How can one small protein hold a surface that is oily in some places and charged in others? On this target, hydrophobic side chains sit close to lysines, arginines and acids, and stretches of backbone offer hydrogen bonds of their own. A binder has to cover the oily parts without stranding polar groups, and meet each charge with its opposite. The target is a bacterial phosphopantetheine adenylyltransferase, an enzyme of coenzyme A biosynthesis. Every structure and every outcome described here is computed, and none has been measured in a laboratory.

The target's sequence: MKRIVYPGTFDPITRGHIDLVERASKLFDTVVLAVANSEKKQPMFALQERMELCAEALSHLPNIEVCSFTGLTVELAQEQNCHSILRGVRTVADYEYELQLANMNRALAPDLETVFLTPGESLSYVSSSLLREIASMGGDVSRFVPDNVMVALNARFSRK

The starting binder, a minibinder of 63 residues: MIIYVSDDDYVEIELDNGSSFRIPAEVAREAAAAAEVDENGQYEVTRNFLREIQEYIFEYTDF

Here is the predicted structure of the unmutated complex.
């Protein structure tokens, strides 16, 4: 059984993330989407909320598992019986940083491979952090997020 | 864990197992500043530093 783990903050999950998971779901028997518990970084959405948004957004796929983790990705991969880590790359700048993370993870666990996938062309330009910033200013990000995330963003910024 | 500067913009991190990897110096500085010191735990300090590298890159690329 080929299992791959996709770690990230997903604060929130975007259509770019979903596209990447959809592509991975065709290549692996299971994709484990693992939400980093990053409370020190003060995420916009609480961990449980991020997990629920992810699970709902990916409910159309039969082979997705959603979990959370606090430690290193290499520890998570062992816990989840994954021999591969999925990361996305949309820009050269992303790749430079993602390569260093992949090198770190290989140094920590030599048998663990990082697999890079790229999202569809129209989804490559907007990160969760940019989406959070735009939404906080009243901008319309509906093109880049699933409906449940749009509802959550509207609830967060409306009537406040 | 030993940090070397290799070309002004990068540092090399050597792990206790003898393996090493390079990261941008900015990432190393930010991770070191954010790392929490755990009492009696050289391993926890090293692990926290590596976790901060991971979290920095997660936030930077966000993908």
């Amino acid at each position: 059984m080929k299992r791959i783990v996709y770690p990230g903050t997903f604060d929130p999950i975007t259509r770019g993330h979903i596209d990447l998971v959809e592509r991975a779901s065709k290549l692996f028997d299971t994709v484990v989407l693992a939400v980093a518990n990053s409370e020190k970084k003060q995420p916009m959405f609480a961990l449980q909320e991020r997990m629920e948004l992810c699970a709902e957004a990916l409910s159309h796929l039969p082979n997705i598992e959603v979990c959370s983790f606090t430690g290193l990705t290499v520890e998570l991969a062992q816990e989840q019986n994954c021999h591969s880590i999925l990361r996305g790359v949309r820009t050269v700048a992303d790749y430079e940083y993602e390569l260093q993370l992949a090198n770190m993870n290989r140094a920590l666990a030599p048998d663990l491979e990082t697999v890079f996938l790229t999202p569809g062309e129209s989804l490559s330009y907007v990160s969760s952090s940019l989406l959070r910033e735009i939404a906080s200013m009243g901008g319309d990000v509906s093109r880049f997020v699933p409906d449940n995330v749009m509802v959550a963003l509207n609830a967060r910024f409306s009537r406040k | 864990m030993i940090i070397y500067v290799s070309d002004d913009d990068y540092v090399e991190i050597e792990l206790d197992n003898g393996s090493s990897f390079r990261i941008p110096a900015e990432v190393a500085r930010e991770a070191a500043a954010a790392a929490e010191v755990d009492e009696n735990g050289q391993y926890e300090v090293t692990r926290n530093f590596l976790r901060e590298i991971q979290e920095y890159i997660f936030e930077y690329t966000d993908f």

In the starting model, the binder's helix 2 does much of the work. Its Phe58 sits among the target's Pro7, Ala36, Phe69, Arg87 and Leu101, while its Glu52 forms salt bridges with the target's Lys40 and Lys41. The binder's strands 1 and 2 cover the target's helical surface around Met104 and Ala107, and its C-terminal Phe63 reaches the target's His17 and Pro119. The questions below change one binder residue at a time, always in the best design so far.

What happens if Phe58, on the binder's helix 2, becomes lysine, Phe58Lys? Predicted binding is reduced, so the starting design remains the best design so far. Phenylalanine fills a largely hydrophobic pocket made by the target's Pro7, Ala36, Phe69, Arg87 and Leu101; lysine only grazes some of these residues. The likely reason is that a charged chain is a poor substitute for an aromatic ring here. Contacts made by the binder's Val27, Ala34 and Glu55 also disappear, so the loss may not be purely local.

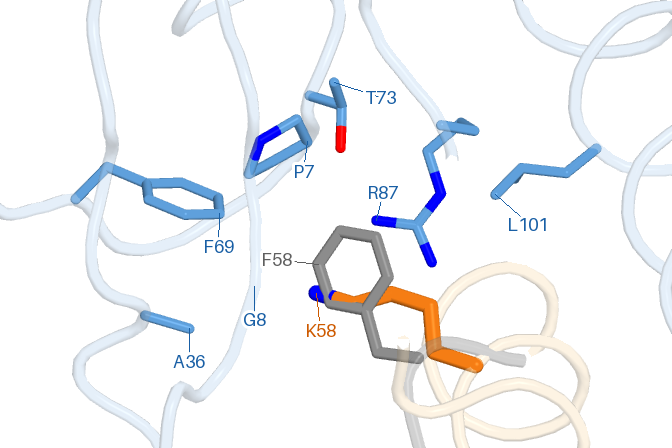
Close-up of Phe58Lys with the target's Pro7, Gly8, Ala36, Phe69, Thr73, Arg87 and Leu101; the old side chain is gray, the new one orange and the target's residues blue. Each close-up shows one of several predicted models, with close polar atoms joined by dashes; some don't hold up in repeat predictions, and the text doesn't count them.

Asp62 lies in the loop near the binder's C-terminus. What does removing its side chain, Asp62Gly, do? This mutant is a better predicted binder, and it becomes the best design so far. The aspartate touches the target's Ser127 and Ser128 and hydrogen-bonds to the backbone of Ser128 and Ser129. Glycine gives all that up, and its own backbone bonds to the target's His17 instead. The contacts alone do not account for the gain; glycine's greater flexibility may let the loop settle better, but that is only an inference.

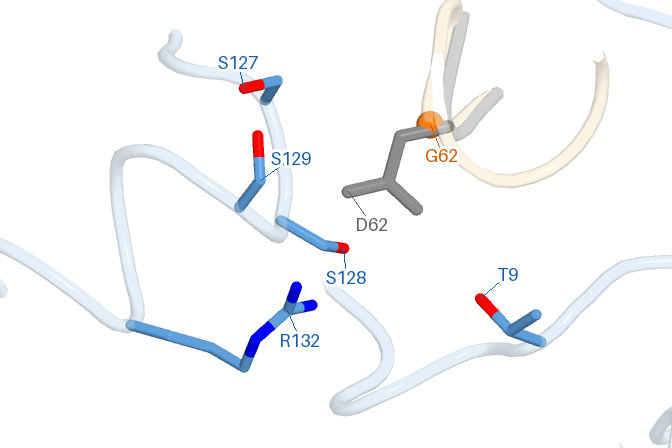
Close-up of Asp62Gly with the target's Thr9, Ser127, Ser128, Ser129 and Arg132.

Can Phe21, on strand 2 of the binder, take on a hydroxyl group, as in Phe21Tyr? Predicted binding is greatly reduced, and the mutation is not kept. The phenylalanine lies against the target's Asn103, Met104 and Ala107, whereas the tyrosine keeps only Met104. The two side chains are both aromatic, so the added polar hydroxyl is the probable culprit, fitting badly where the plain ring sat. The binder's Arg51 also ends up near the target's Lys40, a like charge, which may add to the harm.

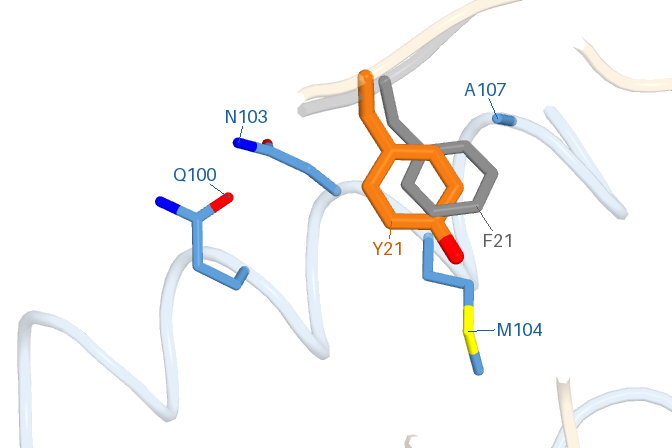
Close-up of Phe21Tyr with the target's Gln100, Asn103, Met104 and Ala107.

Leu50 is on the binder's helix 2. Suppose it becomes an acid, Leu50Glu: what follows? The mutant is a far poorer predicted binder, and the best design so far stands. Strikingly, the list of neighbors does not change, since both side chains lie against the target's Leu72, Met104 and Leu108. What differs is the character of the contact. Placing a negative charge against three hydrophobic residues, with no positive partner seen, is probably what costs so much.

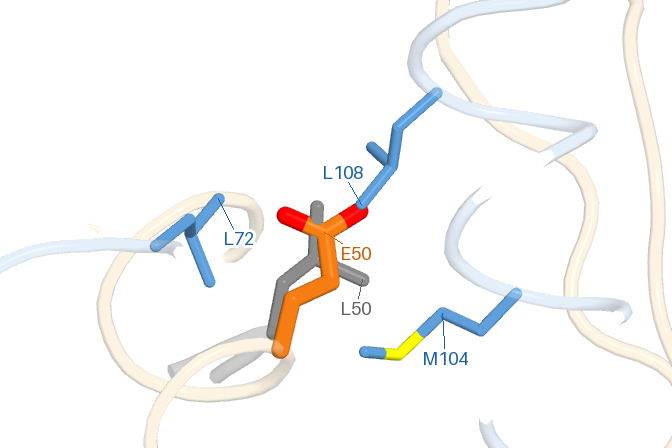
Close-up of Leu50Glu with the target's Leu72, Met104 and Leu108.

Would Thr61, near the end of helix 2, do better as a larger and oilier residue, Thr61Met? No: predicted binding is reduced, and threonine stays. Threonine hydrogen-bonds to the target's Arg87 and Glu98 and also lies against Asp94. Methionine has no hydroxyl with which to make those bonds and moves over to the target's Tyr97. Losing polar partners in a charged neighborhood plausibly explains the decline, though backbone hydrogen bonds from the binder's Gly62 and Phe63 vanish too.

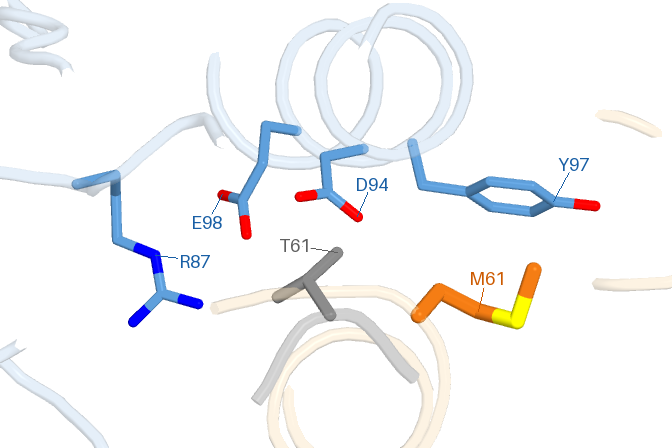
Close-up of Thr61Met with the target's Arg87, Asp94, Tyr97 and Glu98.

Gln54 is another residue of helix 2. What if its amide is exchanged for a hydrocarbon chain of similar size, Gln54Leu? This mutation is expected to hurt, and it goes no further. The glutamine hydrogen-bonds to the side chain of the target's Thr73 and to the backbone of Gly71 and Thr73, while also resting on Leu72 and Leu101. Leucine retains only the contact with Leu72. The binder's Arg51 picks up new bonds to the backbone of the target's Thr70 and Gly71, but they do not make up the difference. The missing amide is the likely cause.

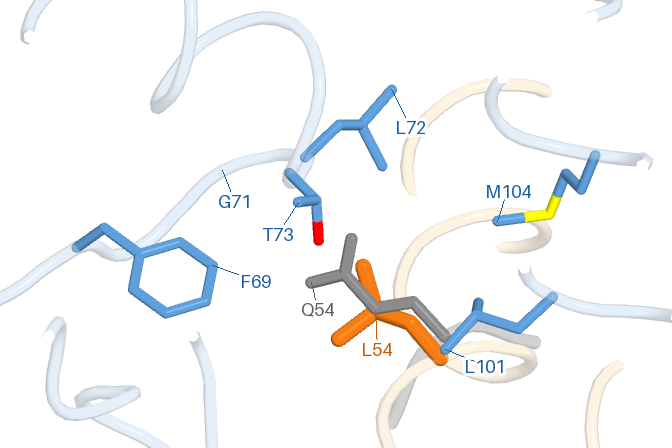
Close-up of Gln54Leu with the target's Phe69, Gly71, Leu72, Thr73, Leu101 and Met104.

Glu52Asp keeps the negative charge on helix 2 but shortens the side chain. Is the charge enough? Apparently not, as the mutant is a poorer predicted binder and glutamate is retained. Glutamate pairs with both Lys40 and Lys41 of the target; aspartate pairs with Lys40 alone. The shorter reach offers a simple explanation. It is not the only possible one, because hydrogen bonds from the binder's Asn17 and Glu55 are lost as well.

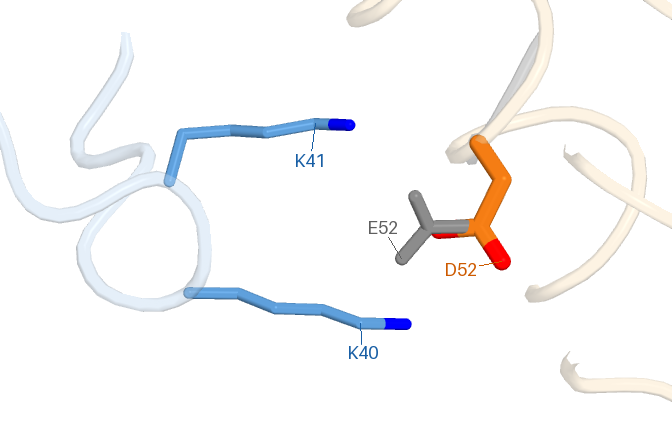
Close-up of Glu52Asp with the target's Lys40 and Lys41.

On strand 2, what changes when Pro24 gives way to a long, positively charged residue, Pro24Lys? Predicted binding is improved, and Lys24 joins Gly62 in the best design so far. Proline only skims the target's Tyr97 and Gln100. Lysine lies against both, forms a salt bridge with the target's Glu96, and gains a backbone hydrogen bond to Gln100. A polar residue seems to suit this edge better than proline, although this mutant alone cannot say which new contact matters. Nearby, the binder's Ile23 now meets Gln100 and its Glu26 bonds to Tyr97.

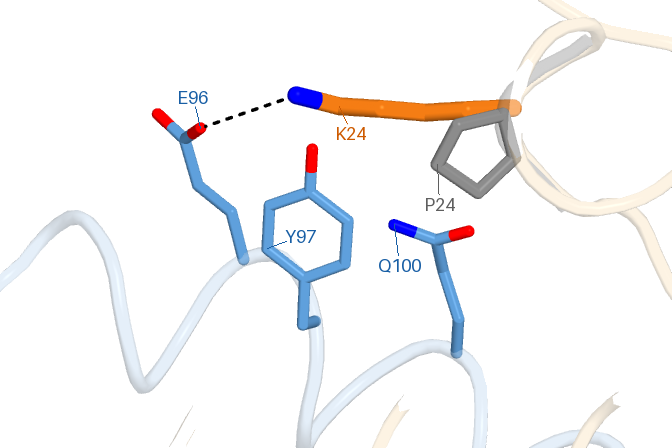
Close-up of Pro24Lys with the target's Glu96, Tyr97 and Gln100.

Does a small residue on strand 2 gain from becoming a large aromatic one, Ser19Tyr? Predicted binding is essentially unchanged, so the mutation is not adopted. Serine touches the target's Ala107, and tyrosine touches both Ala107 and Pro110. The additional contact may be offset by the hydrogen bond that the binder's Glu26 loses with the target's Tyr97. Extra size, at any rate, brings no clear benefit.

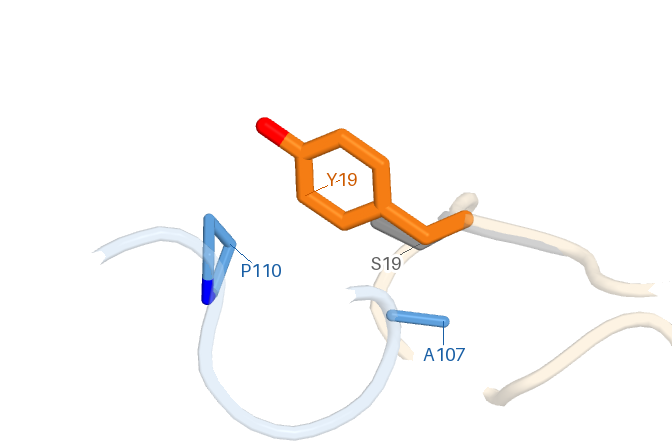
Close-up of Ser19Tyr with the target's Ala107 and Pro110.

Next along strand 2 is Ser20. Does it matter if its hydroxyl is removed, Ser20Ala? The prediction stays about where it was, and serine remains. Before and after, the residue does no more than brush the target's Ala107. With so little contact to alter, a neutral result is what one would expect.

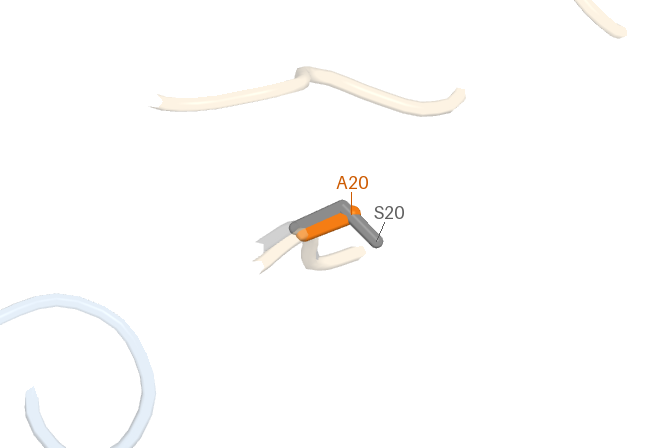
Close-up of Ser20Ala, where no target residue is close enough to be drawn.

How much depends on the negative charge of Glu59, on helix 2? Glu59Gln tests this by neutralizing it. The mutant is predicted to bind about as well as before, and it is not carried forward. Glutamate forms a salt bridge with the target's Arg132; glutamine loses it and makes only slight contact with Lys41. This ion pair seems to contribute little overall, perhaps because it is exposed to water.

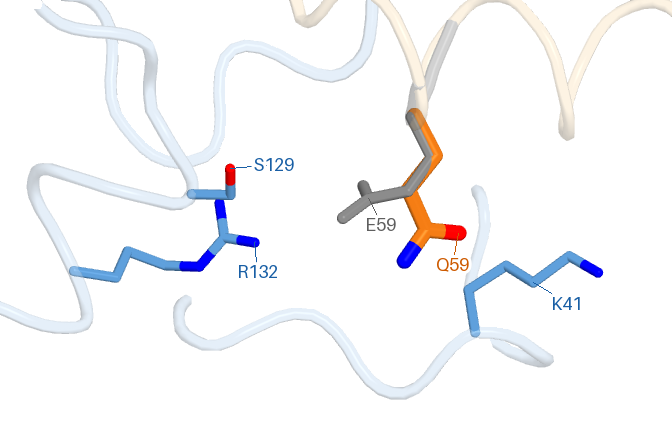
Close-up of Glu59Gln with the target's Lys41, Ser129 and Arg132.

Ile23 is a hydrophobic residue on strand 2. Could an arginine, Ile23Arg, serve in its place? Predicted binding drops sharply, and isoleucine stays. On paper the contacts look richer: isoleucine simply rests on the target's Gln100, while arginine also hydrogen-bonds to that residue's side chain and backbone. The binder's Asn17 does lose its bond to the backbone of Ala107. A plausible reading is that placing a large charged group where a hydrophobic one sat costs more than the new bonds repay, but the contacts do not settle it.

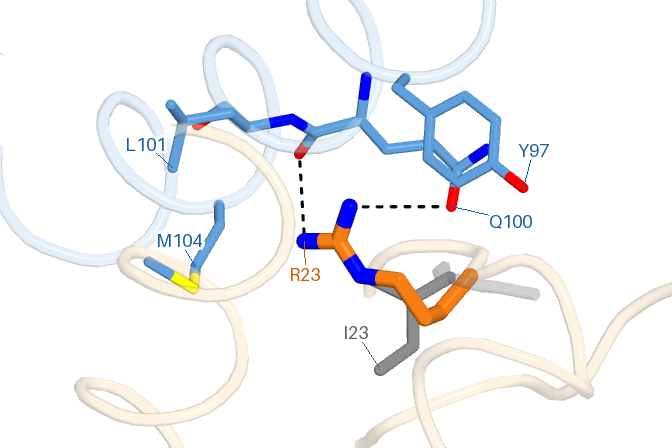
Close-up of Ile23Arg with the target's Tyr97, Gln100, Leu101 and Met104.

Phe63 is the binder's last residue. Does it tolerate the hydroxyl in Phe63Tyr? It does, with predicted binding much the same, so there is no reason to replace the best design so far. The ring remains against the target's Gly16, His17, Gly88, Arg90 and Pro119, though it leaves Leu20. The tyrosine side chain gains a hydrogen bond to the backbone of Leu123, and its own backbone adds one to Arg87. These gains and the loss may roughly cancel, with the aromatic ring preserved throughout.

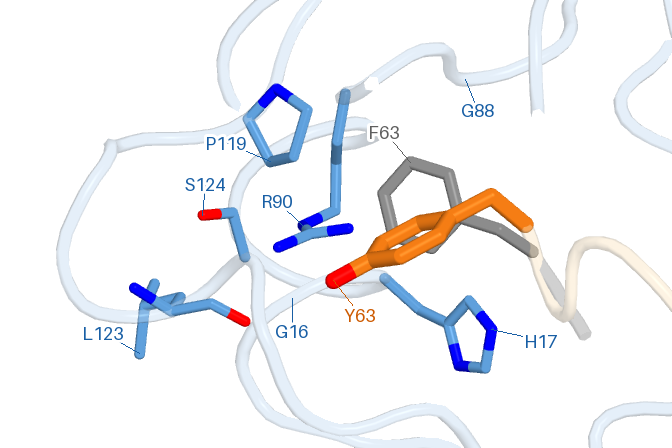
Close-up of Phe63Tyr with the target's Gly16, His17, Gly88, Arg90, Pro119, Leu123 and Ser124.

With lysine now at position 24, is a different positive residue any better, Lys24Arg? Predicted binding is unchanged to any meaningful degree, and lysine is kept. Arginine preserves the salt bridge with the target's Glu96 and the backbone hydrogen bond to Gln100. It also bonds to Tyr97, but no longer lies against Gln100. Since the charge is the same, a similar result is unsurprising.

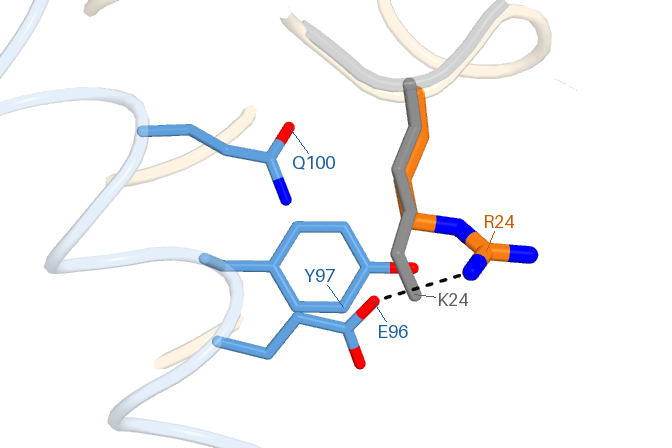
Close-up of Lys24Arg with the target's Glu96, Tyr97 and Gln100.

What if the charged Arg51, on helix 2, turns into a hydrophobic residue, Arg51Leu? Again the prediction hardly moves, and arginine stays. It gives up contact with the target's Thr70, including a hydrogen bond to its backbone, and leucine settles against Gly71 and Leu72 instead. Hydrophobic contact may be compensating for the lost polar one.

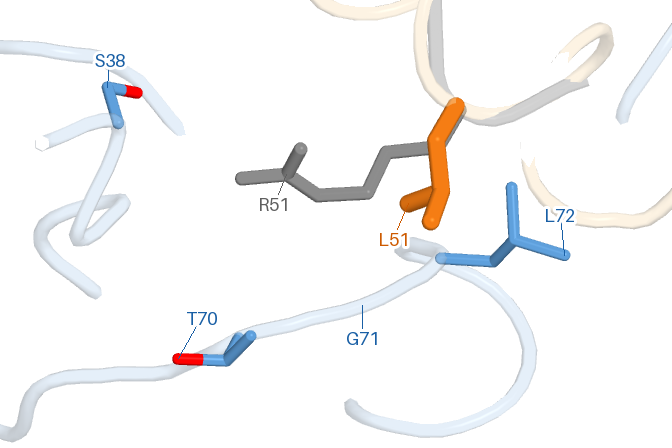
Close-up of Arg51Leu with the target's Ser38, Thr70, Gly71 and Leu72.

Position 59 can also be tried with an aromatic ring, Glu59Phe. Does bulk help where charge is removed? The mutant is neither a better nor a poorer predicted binder, and glutamate remains. The salt bridge to the target's Arg132 is gone, and phenylalanine has only a passing contact with that residue. As with glutamine, losing the ion pair carries no visible penalty, which suggests that this position has little influence.

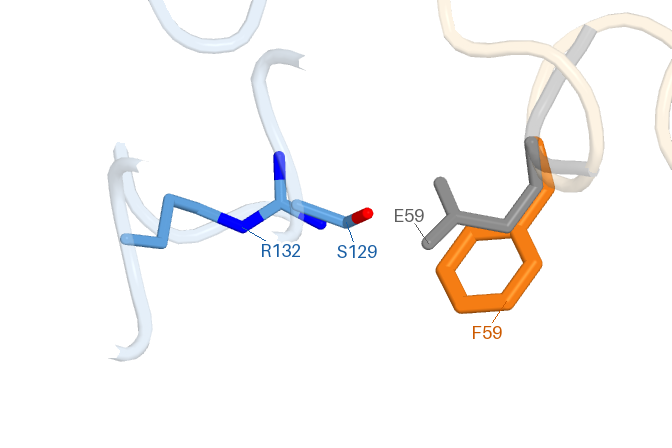
Close-up of Glu59Phe with the target's Ser129 and Arg132.

Does Arg22, on strand 2, gain anything from becoming aromatic, Arg22Tyr? No difference of note is predicted, and the best design so far is left alone. Both side chains have only marginal contact with the target's Gln100. A residue so lightly engaged probably has little to win or lose.

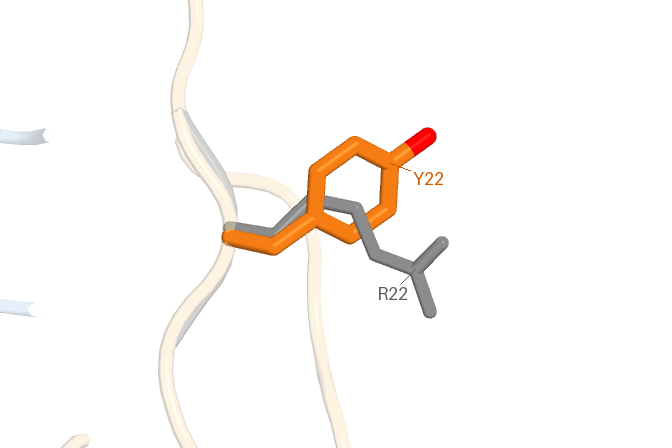
Close-up of Arg22Tyr, where no target residue is close enough to be drawn.

Finally, does position 24 need its positive charge at all? Lys24Asn replaces it with a shorter, neutral, polar residue. Predicted binding holds steady, and lysine is retained. Asparagine loses the salt bridge with the target's Glu96 and the contact with Tyr97, yet keeps the backbone hydrogen bond to Gln100. The charge therefore seems not to be essential, even though other contacts, from the binder's Glu26, Leu50 and Arg51, disappear as well.

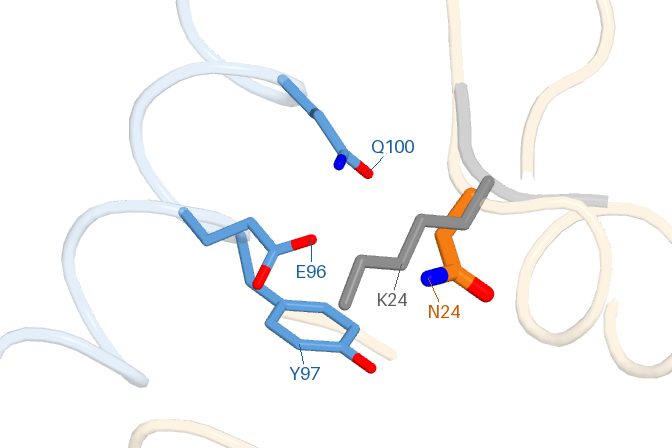
Close-up of Lys24Asn with the target's Glu96, Tyr97 and Gln100.

The overall best design is thus the starting binder with Asp62Gly and Pro24Lys, and it is a far better predicted binder than the one it came from.

The final binder: MIIYVSDDDYVEIELDNGSSFRIKAEVAREAAAAAEVDENGQYEVTRNFLREIQEYIFEYTGF

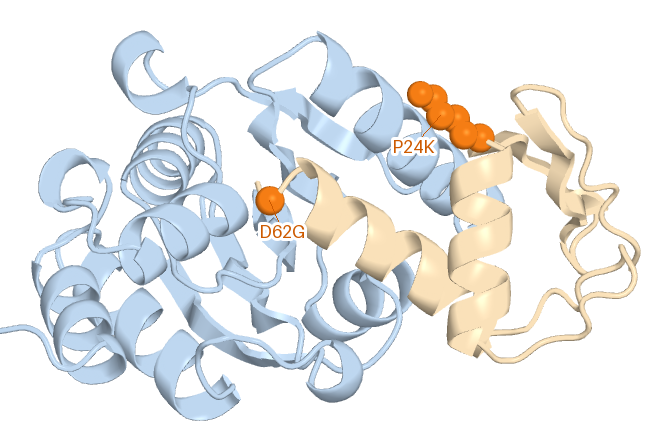
The whole final complex, with the target in pale blue, the binder in pale orange, and the side chains that differ from the start as orange spheres.

What, then, does this target want from a binder? The predictions favor a hydrophobic core with selected polar contacts around it. Position 58 calls for an aromatic ring rather than a lysine in the pocket around the target's Phe69 and Leu101. Position 21 favors phenylalanine over tyrosine beside Met104, and position 50 favors leucine over glutamate. At position 23, isoleucine is strongly preferred to arginine, even though arginine makes more hydrogen bonds.

Around that core, specific polar groups appear to matter. Glutamine at position 54 suits the target's Gly71 and Thr73, threonine at 61 suits Arg87 and Glu98, and glutamate at 52 has the reach to meet both Lys40 and Lys41. Those three lessons carry some doubt, because other contacts shifted in the same mutants. At position 24, lysine, arginine and asparagine are all predicted to do about equally well, so a polar residue seems preferable to proline, and the salt bridge to Glu96 looks optional. Glycine is favored over aspartate at 62, for reasons the contacts leave open, and either phenylalanine or tyrosine serves at 63.

Positions 19, 20, 22, 51 and 59 tolerate the changes tried, so they offer freedom to adjust other properties. The main thing to avoid is a charge, or even a lone hydroxyl, pushed into the hydrophobic core. The other is counting contacts as if all were equal: some new hydrogen bonds come with a large predicted loss, and some salt bridges vanish without one.